An arginine on a loop between helices is the landmark of this site on the DUF86 domain-containing protein from Sulfobacillus. The binder is an antibody Fv, and in the starting design both of its chains reach that arginine with acidic side chains. All structures and binding outcomes here are computed, reflecting a model's view of the interface rather than any measurement.

Target sequence: MMARPRAYLEQILQSLDRIASYAADGSRAFFESPLLQDGIVHNLELIGASVKELPADLLAGYPDIPWSSIARMRDRLAHHYLGLDLELVWEVVGHDLPPLKDAVVAMLRTMGQVPE

Starting design: VH: EVKLHQSGAELVNPGASVKISCKAPGYILNSAYMEWVKQRPGHGLEWIGEINPSDGWINYNEKFKDKATFTADTSSNTAYMQLSSLTSDDSAVYYCAKPNFIYWGQGTTVTVSS VL: DIELTQSPSSMYASLGERVTITCKASQDVSKYLNWFQQKPGKSPKTLIYHTKHLADGVPSRFSGSGSGQDYSLIISSLEFEDMGIYYCLQVGFLPETFGGGTKLELK

The predicted pose of the binder on its target:
Amino acid sequence: MMARPRAYLEQILQSLDRIASYAADGSRAFFESPLLQDGIVHNLELIGASVKELPADLLAGYPDIPWSSIARMRDRLAHHYLGLDLELVWEVVGHDLPPLKDAVVAMLRTMGQVPE
Amino acid sequence: EVKLHQSGAELVNPGASVKISCKAPGYILNSAYMEWVKQRPGHGLEWIGEINPSDGWINYNEKFKDKATFTADTSSNTAYMQLSSLTSDDSAVYYCAKPNFIYWGQGTTVTVSS
Amino acid sequence: DIELTQSPSSMYASLGERVTITCKASQDVSKYLNWFQQKPGKSPKTLIYHTKHLADGVPSRFSGSGSGQDYSLIISSLEFEDMGIYYCLQVGFLPETFGGGTKLELK
């Protein structure tokens, strides 16, 4: 049986680490920098795309993670006229992403390989 | 007052099908998900499911997977929901909404004659 | 499915009164909790999205708060046009689910 969930999990972990790096200087730096904003939002979109490819039975093992909201994250963060709700982006980064990273690391360990 | 525009009320026979349309104004991008909701007195509101026309992603509530079918026409900014094999339990007001339910349609009343 | 329990199911309040409506989820919904108002014969109108963010055009007397399983909608000073039914809705987990509603009537 050929399943490639590990590749998607590694892509998610890479994007999470990039977001953490971009967010490291705090909310003031984020709100003042279109570059940091664009970097974080782009990686949130990549995470959402990768989550859509993960097997449902794998996700079911982590029911406290809002997988459907993460998969649809860009659409949930957008104002249709005004672009992105940056305050909401910052809240999601601080609240949703740390538990997601813990879950992704745990999934990778279950598969016998954990990125260092 | 941004509103999604839905097709008009339907009076239909049991066993028939109905197709409800929901058109977004041109300034609302149709790449976002369209949500569908059923409202009946005494049964509250129920999420039917959603469609994203840009990537073809569809989620149905398991309760409605054999009842509802979603399609969309991106050239006209219109989403559709078809309800099949209608019974009296399908008599309700049906709403479309944009993600996070920020924008709602005006509702489409479906009445299945007995 | 995540159950949302609103309290109270109905209430009477006077103009100018502070009104609080609560929504308790059967599990943590990660702040993916919205509030909307519906008047008889009318479509819903979203008030609050993602716990506390005010939708465009909604008066500042409306506010939201909460986390985990426990969320609140607050009307700081009730006005006549605020009569109607208020619903909470979670959009974090599939299937998305609605509260049973709170009917707010003028005393």
């Amino acid at each position: 049986m050929m399943a490639r969930p590990r590749a998607y999990l590694e892509q998610i972990l890479q994007s999470l680490d990039r977001i953490a790096s971009y967010a490291a200087d705090g909310s003031r730096a984020f709100f003042e920098s279109p570059l940091l904003q664009d970097g974080i939002v782009h990686n949130l979109e990549l995470i959402g795309a990768s989550v859509k490819e993960l097997p449902a039975d794998l996700l079911a093992g982590y029911p406290d993670i809002p997988w459907s909201s993460i998969a649809r994250m860009r659409d949930r963060l957008a104002h249709h006229y005004l672009g992105l709700d940056l305050e909401l982006v910052w809240e999601v980064v601080g609240h949703d992403l740390p538990p997601l990273k813990d879950a992704v690391v745990a999934m990778l360990r279950t598969m016998g390989q954990v990125p260092e | 007052e941004v509103k999604l525009h839905q097709s008009g009320a339907e009076l239909v026979n049991p066993g028939a099908s109905v197709k409800i349309s929901c058109k977004a104004p041109g300034y609302i991008l149709n790449s976002a998900y369209m949500e569908w909701v059923k409202q009946r007195p005494g049964h509250g509101l129920e999420w039917i499911g959603e469609i994203n026309p840009s990537d073809g992603w569809i989620n149905y509530n398991e309760k409605f997977k054999d009842k509802a079918t979603f399609t969309a026409d991106t050239s006209s900014n219109t989403a559709y929901m078809q309800l099949s094999s209608l019974t009296s339990d399908d008599s309700a007001v049906y709403y479309c909404a944009k993600p996070n339910f920020i924008y709602w349609g005006q509702g489409t009343t479906v009445t299945v004659s007995s | 499915d995540i159950e949302l329990t609103q309290s109270p199911s109905s209430m009477y309040a006077s103009l100018g009164e502070r009104v609080t409506i609560t929504c308790k989820a059967s599990q943590d919904v990660s702040k993916y909790l919205n509030w909307f108002q519906q008047k008889p014969g009318k479509s819903p109108k979203t008030l609050i999205y993602h716990t506390k963010h005010l939708a465009d055009g909604v008066p500042s007397r409306f506010s939201g708060s909460g986390s985990g399983q426990d969320y609140s909608l607050i009307i700081s000073s009730l006005e006549f046009e605020d009569m109607g039914i208020y619903y909470c809705l979670q959009v974090g987990f599939l299937p998305e689910t609605f509260g049973g509603g709170t009917k707010l009537e003028l005393k």

Heavy-chain residues carry the prefix H:, light-chain residues carry L:, and target residues have no prefix. Numbering runs sequentially along each chain and follows no antibody scheme.

The arginine is R72, which forms salt bridges with H:E35, H:E50 and L:E96. To one side, the heavy chain meets K52, D75, R76 and the loop around H80 and Y81. To the other, the light chain covers D64 to S69 and the helical surface from E87 to D96. Each mutant is compared with its parent, the best design up to that point.

L:L94F, in CDR-L3, is predicted to be neutral. Leucine rests against S68, and phenylalanine does the same. The backbone hydrogen bond from L:G92 to S68 disappears, while H:S31 picks up contact with D75. A small polar serine probably offers little extra surface for a ring to cover, and the parent is kept.

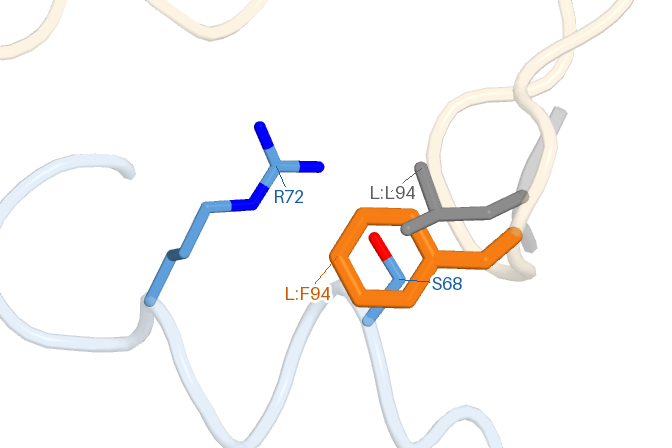
L:L94F beside target S68 and R72, with the old side chain in gray, the new one in orange and target residues in blue. These views use one predicted model apiece and draw its polar contacts as dashes; the discussion ignores those that don't recur across predictions.

H:N100E, in CDR-H3, leaves the predicted binding about where it was. Asparagine hydrogen-bonds to both the side chain and the backbone of R76, and glutamate replaces those bonds with a salt bridge. Contacts with D75 grow elsewhere, but H:V2 leaves Y81 and H:Y103 leaves H80. The exchange appears to be an even one, so asparagine stays.

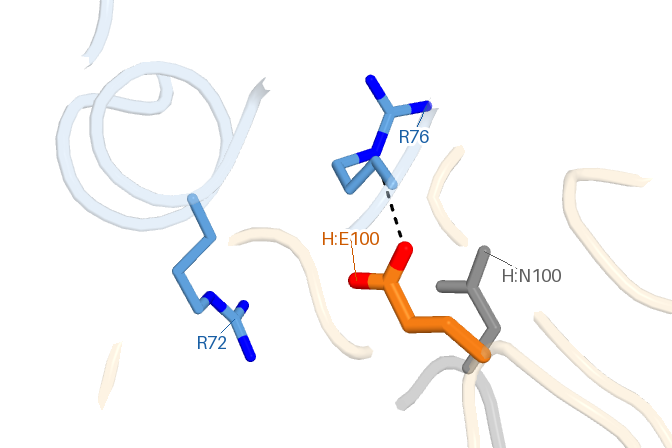
H:N100E with target R72 and R76.

H:E50M, in CDR-H2, makes binding far less likely, by the model. The glutamate lies against R72 and pairs with its charge. With methionine the model cannot place the antibody reliably, so there are no new contacts to read. Methionine offers a similar length without the charge, which suggests that R72 needs this acidic partner even with other glutamates nearby. The substitution is dropped.

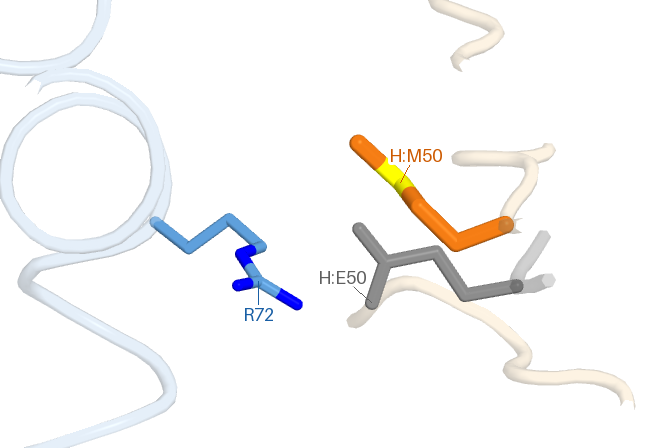
H:E50M with target R72.

For H:N52Q, also in CDR-H2, the prediction is neutral. Asparagine only grazes D75, whereas the longer glutamine reaches K52 and hydrogen-bonds to it. That lysine already has a salt bridge with H:D55, so another polar partner may add little. The parent is unchanged.

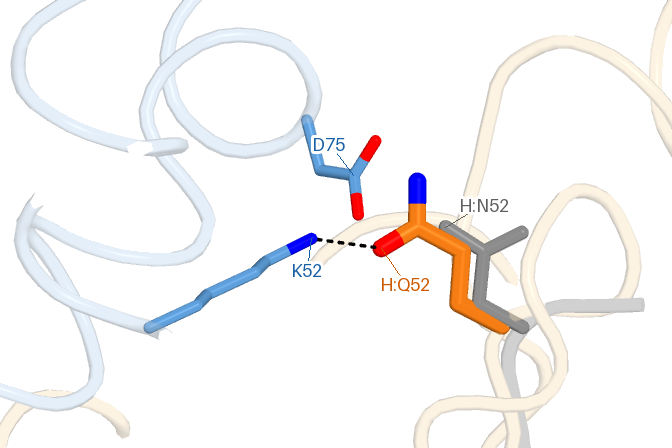
H:N52Q with target K52 and D75.

L:G92L, in CDR-L3, is predicted to be deleterious. Glycine uses its backbone to hydrogen-bond with S68 and S69. Leucine keeps the S69 bond and leans on P66, but the S68 bond goes and L:Y32 loses its own contact with P66. Further away, H:P99 parts from D75 and H:N100 loses a hydrogen bond to R76. A side chain here seems to disturb a close backbone fit, and glycine is retained.

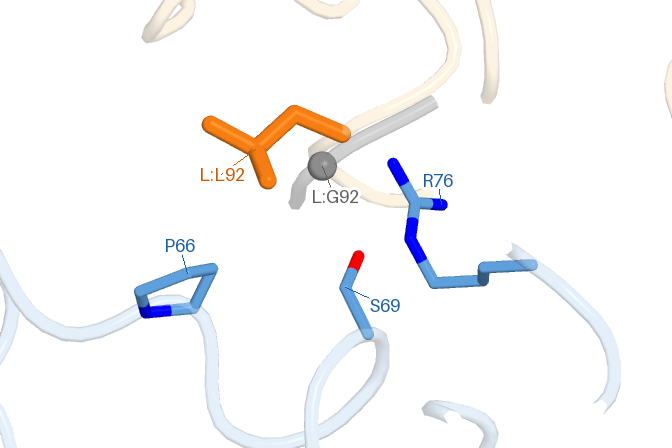
L:G92L with target P66, S69 and R76.

The model finds L:S30F, in CDR-L1, strongly deleterious. Serine sits at the edge of contact with D64, P66, H95 and D96, and the phenylalanine mutant has no dependable predicted placement. One plausible reading is that serine occupies a confined, partly acidic space that cannot take a large nonpolar ring. Light contact evidently need not mean spare room, and serine stays.

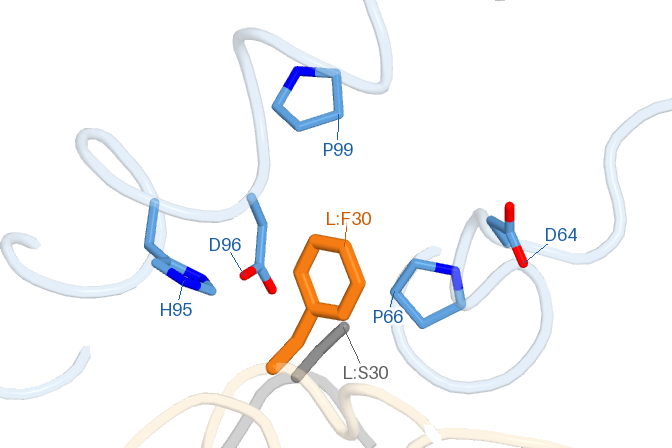
L:S30F with target D64, P66, H95, D96 and P99.

Next door, L:K31Y is predicted to make no real difference. Lysine just brushes H95, while tyrosine settles against it and leaves the other contacts as they were. This position accepts a ring, perhaps because it is more exposed, but the added contact brings no advantage and is not carried forward.

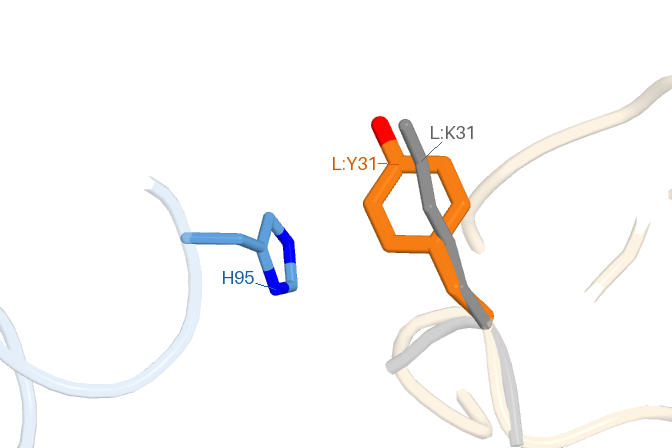
L:K31Y with target H95.

H:A32Y, in CDR-H1, is predicted to be strongly beneficial. Alanine hardly reaches D75. Tyrosine lies against R74, D75, A78 and Y81 and hydrogen-bonds to the Y81 backbone. Other contacts appear too: the H:Y33 backbone bonds to D75, H:P99 meets A78 and L:Y49 meets L88. The ring probably fills a space that alanine leaves empty, where the target's helix runs into a loop, with the hydroxyl supplying a polar anchor. This mutant becomes the parent.

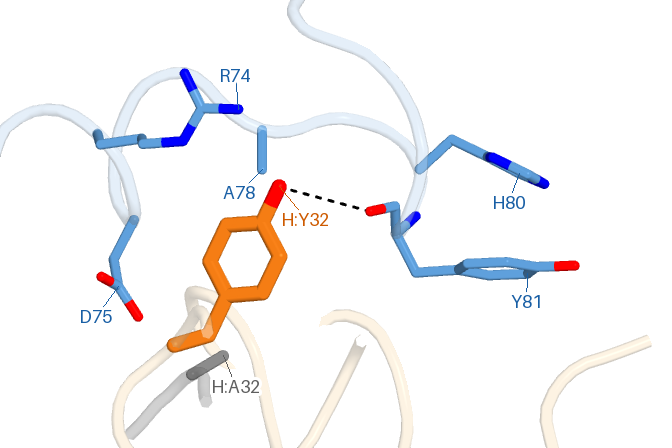
H:A32Y with target R74, D75, A78, H80 and Y81.

With L:Y32W, in CDR-L1, the design is more likely to bind, by the model. Tyrosine already contacts P66, S69, R76 and D96 and hydrogen-bonds to D96. Tryptophan preserves all of this and extends to M73 and V92. L:S30 now rests on P66, and the L:G92 bond to S68 becomes backbone to backbone. The indole seems well matched to a pocket that is hydrophobic in part but has an aspartate to satisfy. The new parent carries H:A32Y+L:Y32W.

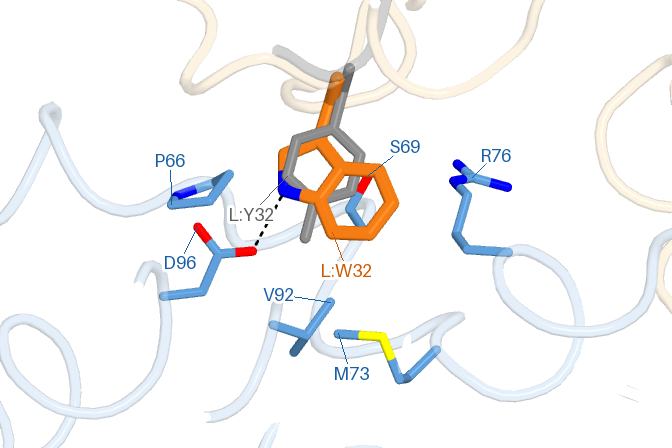
L:Y32W with target P66, S69, M73, R76, V92 and D96.

H:I102H, in CDR-H3, comes out neutral in the prediction. In this parent isoleucine touches H79, whereas histidine finds no consistent contact with the target, and L:D56 loses touch with H80. These contacts appear to matter little here, and the parent stands.

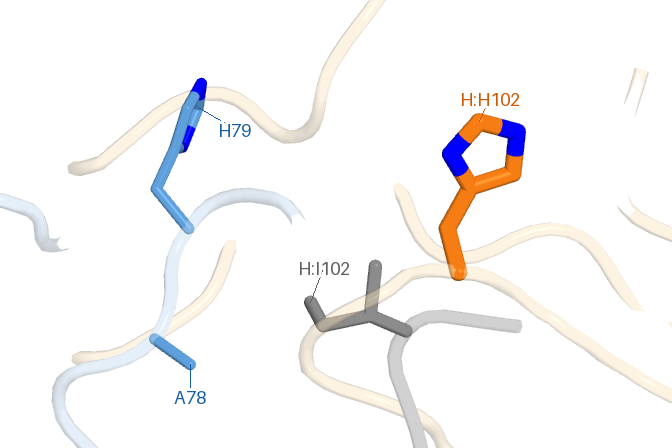
H:I102H with target A78 and H79.

L:G92F lowers the predicted likelihood of binding. In the current parent, the glycine backbone bonds to the backbones of W67 and S68. Phenylalanine instead lies on P66 and makes a backbone hydrogen bond to S69, while L:W32 loses P66 and S69, and L:S30 loses P66. As with leucine, the new side chain takes up P66 at the expense of CDR-L1. Both results suggest that bulk here pushes better-placed neighbors aside, so glycine remains.

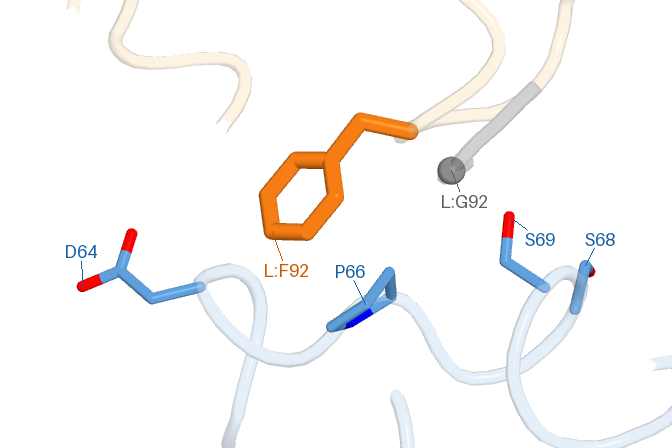
L:G92F with target D64, P66, S68 and S69.

A large deleterious effect is predicted for L:W32K. Lysine forms a salt bridge with D96 and still touches S69, but it gives up the indole's contacts with P66, M73, R76 and V92. Backbone bonds from L:V91 to S69 and from L:G92 to S68 also go, as does the L:S30 contact with P66. Across tyrosine, tryptophan and lysine, broad aromatic coverage seems to count for much more than charge pairing with D96. Tryptophan is kept.

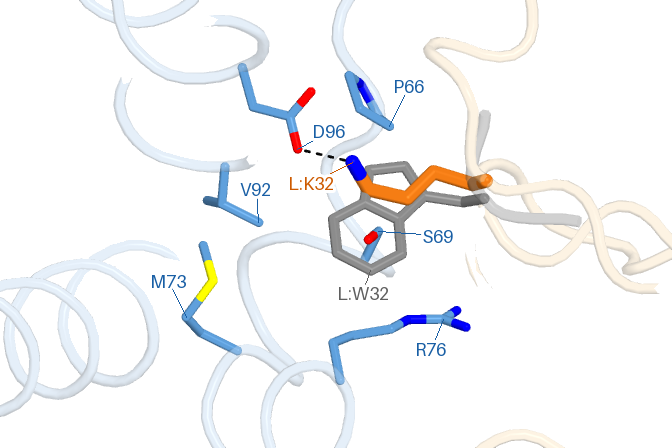
L:W32K with target P66, S69, M73, R76, V92 and D96.

H:S31D+H:N100D, spanning CDR-H1 and CDR-H3, is less likely to bind than the parent, by the model. H:S31 only skims R74 and D75, and its replacement forms a salt bridge with R74. H:D100 keeps the asparagine's contact with R76, adds a salt bridge to it and touches H79. Meanwhile the light chain loses the contacts of L:S30 with P66, L:H53 with D85 and L:G92 with S68. The new charge pairs may come at the cost of the fit elsewhere, though neither substitution can be blamed individually. The pair is set aside.

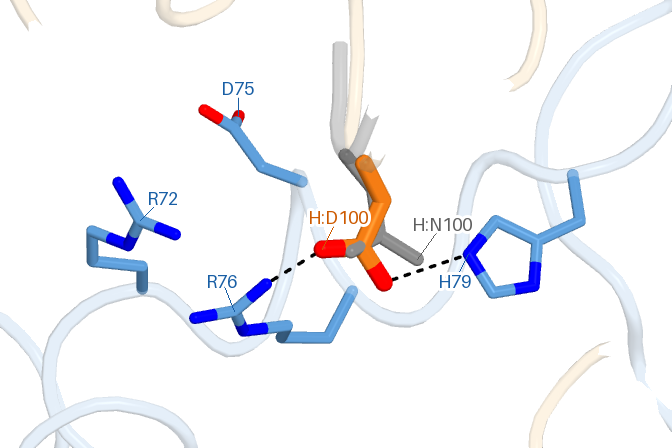
H:N100D, from the mutant H:S31D+H:N100D, with target R72, D75, R76 and H79.

H:S31D+H:I102H is predicted to be beneficial. H:D31 again turns a marginal contact into a salt bridge with R74. This time H:H102 holds the isoleucine's contact with H79 and adds a hydrogen bond to the A78 backbone. H:N100 gains a hydrogen bond to R76, while L:D56 leaves H80. Since H:I102H alone is neutral on the same parent, the aspartate appears to help in this setting, possibly by bringing the histidine within reach. H:S31D is untested alone, so the gain may need both. Both pass into the new parent.

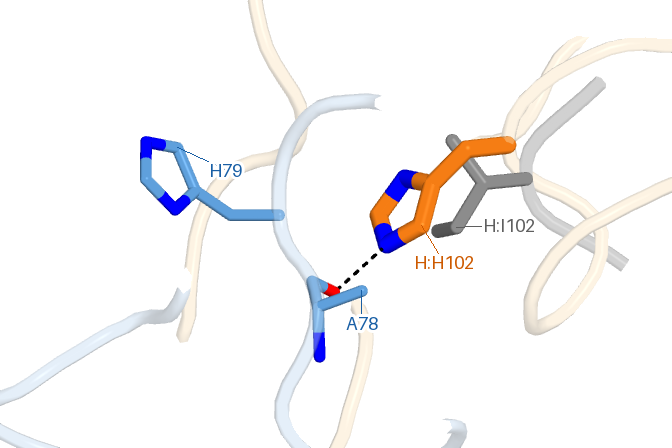
H:I102H, from the mutant H:S31D+H:I102H, with target A78 and H79.

The prediction for H:F101L, in CDR-H3, is deleterious. Phenylalanine has only a faint contact with R76, and leucine is similarly marginal against A78, H79 and H80. The larger changes are around it. H:N100 gains contacts with D75 and H79, but H:H102 loses A78 and H79, and the salt bridge between H:D31 and R74 breaks. The ring may support the shape of the loop more than it engages the target, and it is retained.

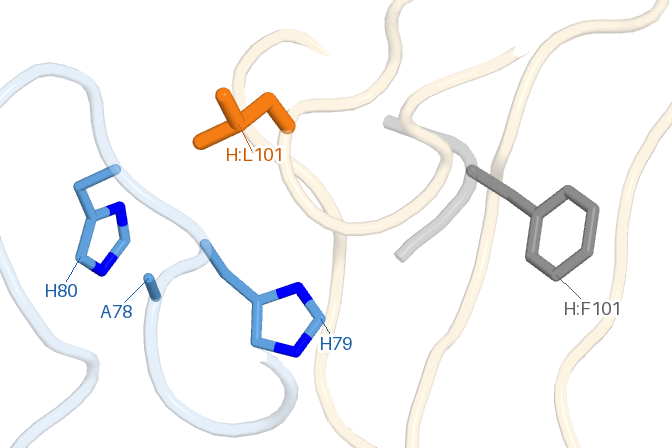
H:F101L with target A78, H79 and H80, with the old binder superimposed on the new pose.

The best design overall is H:S31D+H:A32Y+H:I102H+L:Y32W. By the model it is far more likely to bind than the starting design, and its interface is predicted with confidence.

Final design: VH: EVKLHQSGAELVNPGASVKISCKAPGYILNDYYMEWVKQRPGHGLEWIGEINPSDGWINYNEKFKDKATFTADTSSNTAYMQLSSLTSDDSAVYYCAKPNFHYWGQGTTVTVSS VL: DIELTQSPSSMYASLGERVTITCKASQDVSKWLNWFQQKPGKSPKTLIYHTKHLADGVPSRFSGSGSGQDYSLIISSLEFEDMGIYYCLQVGFLPETFGGGTKLELK

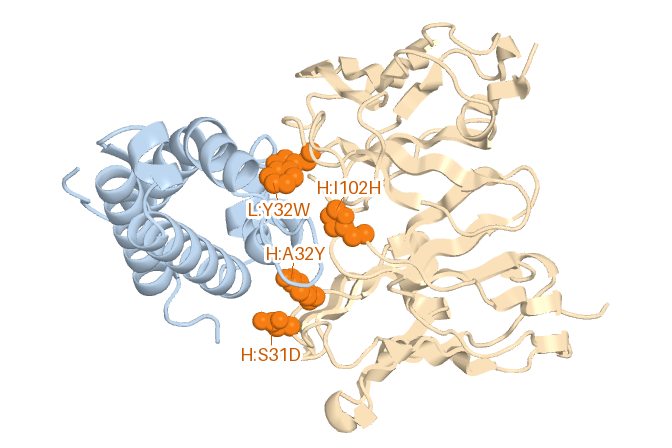
The whole final complex, with the target in pale blue, the binder in pale orange and side chains that differ from the start as orange spheres.

For this target, the predictions favor an acidic center flanked by aromatic side chains. R72 wants a carboxylate at H:E50, accompanied by H:E35 and L:E96, which also pair with R76 in the final model. Tyrosine at H:32 suits the surface at D75 and A78. Tryptophan at L:32 suits the pocket of P66, M73, R76 and V92, where it can also hydrogen-bond to D96. Aspartate at H:31 facing R74 is favored together with histidine at H:102 facing A78 and H79.

The predictions also favor leaving L:G92 and L:S30 small and keeping the ring of H:F101. The substitutions tried at L:94, L:31 and H:52 are tolerated without gain, as is glutamate at H:100. The changes to avoid are removing the charge at H:50, crowding P66 with bulky side chains from L:30 or L:92, and trading the aromatic coverage at L:32 for a salt bridge.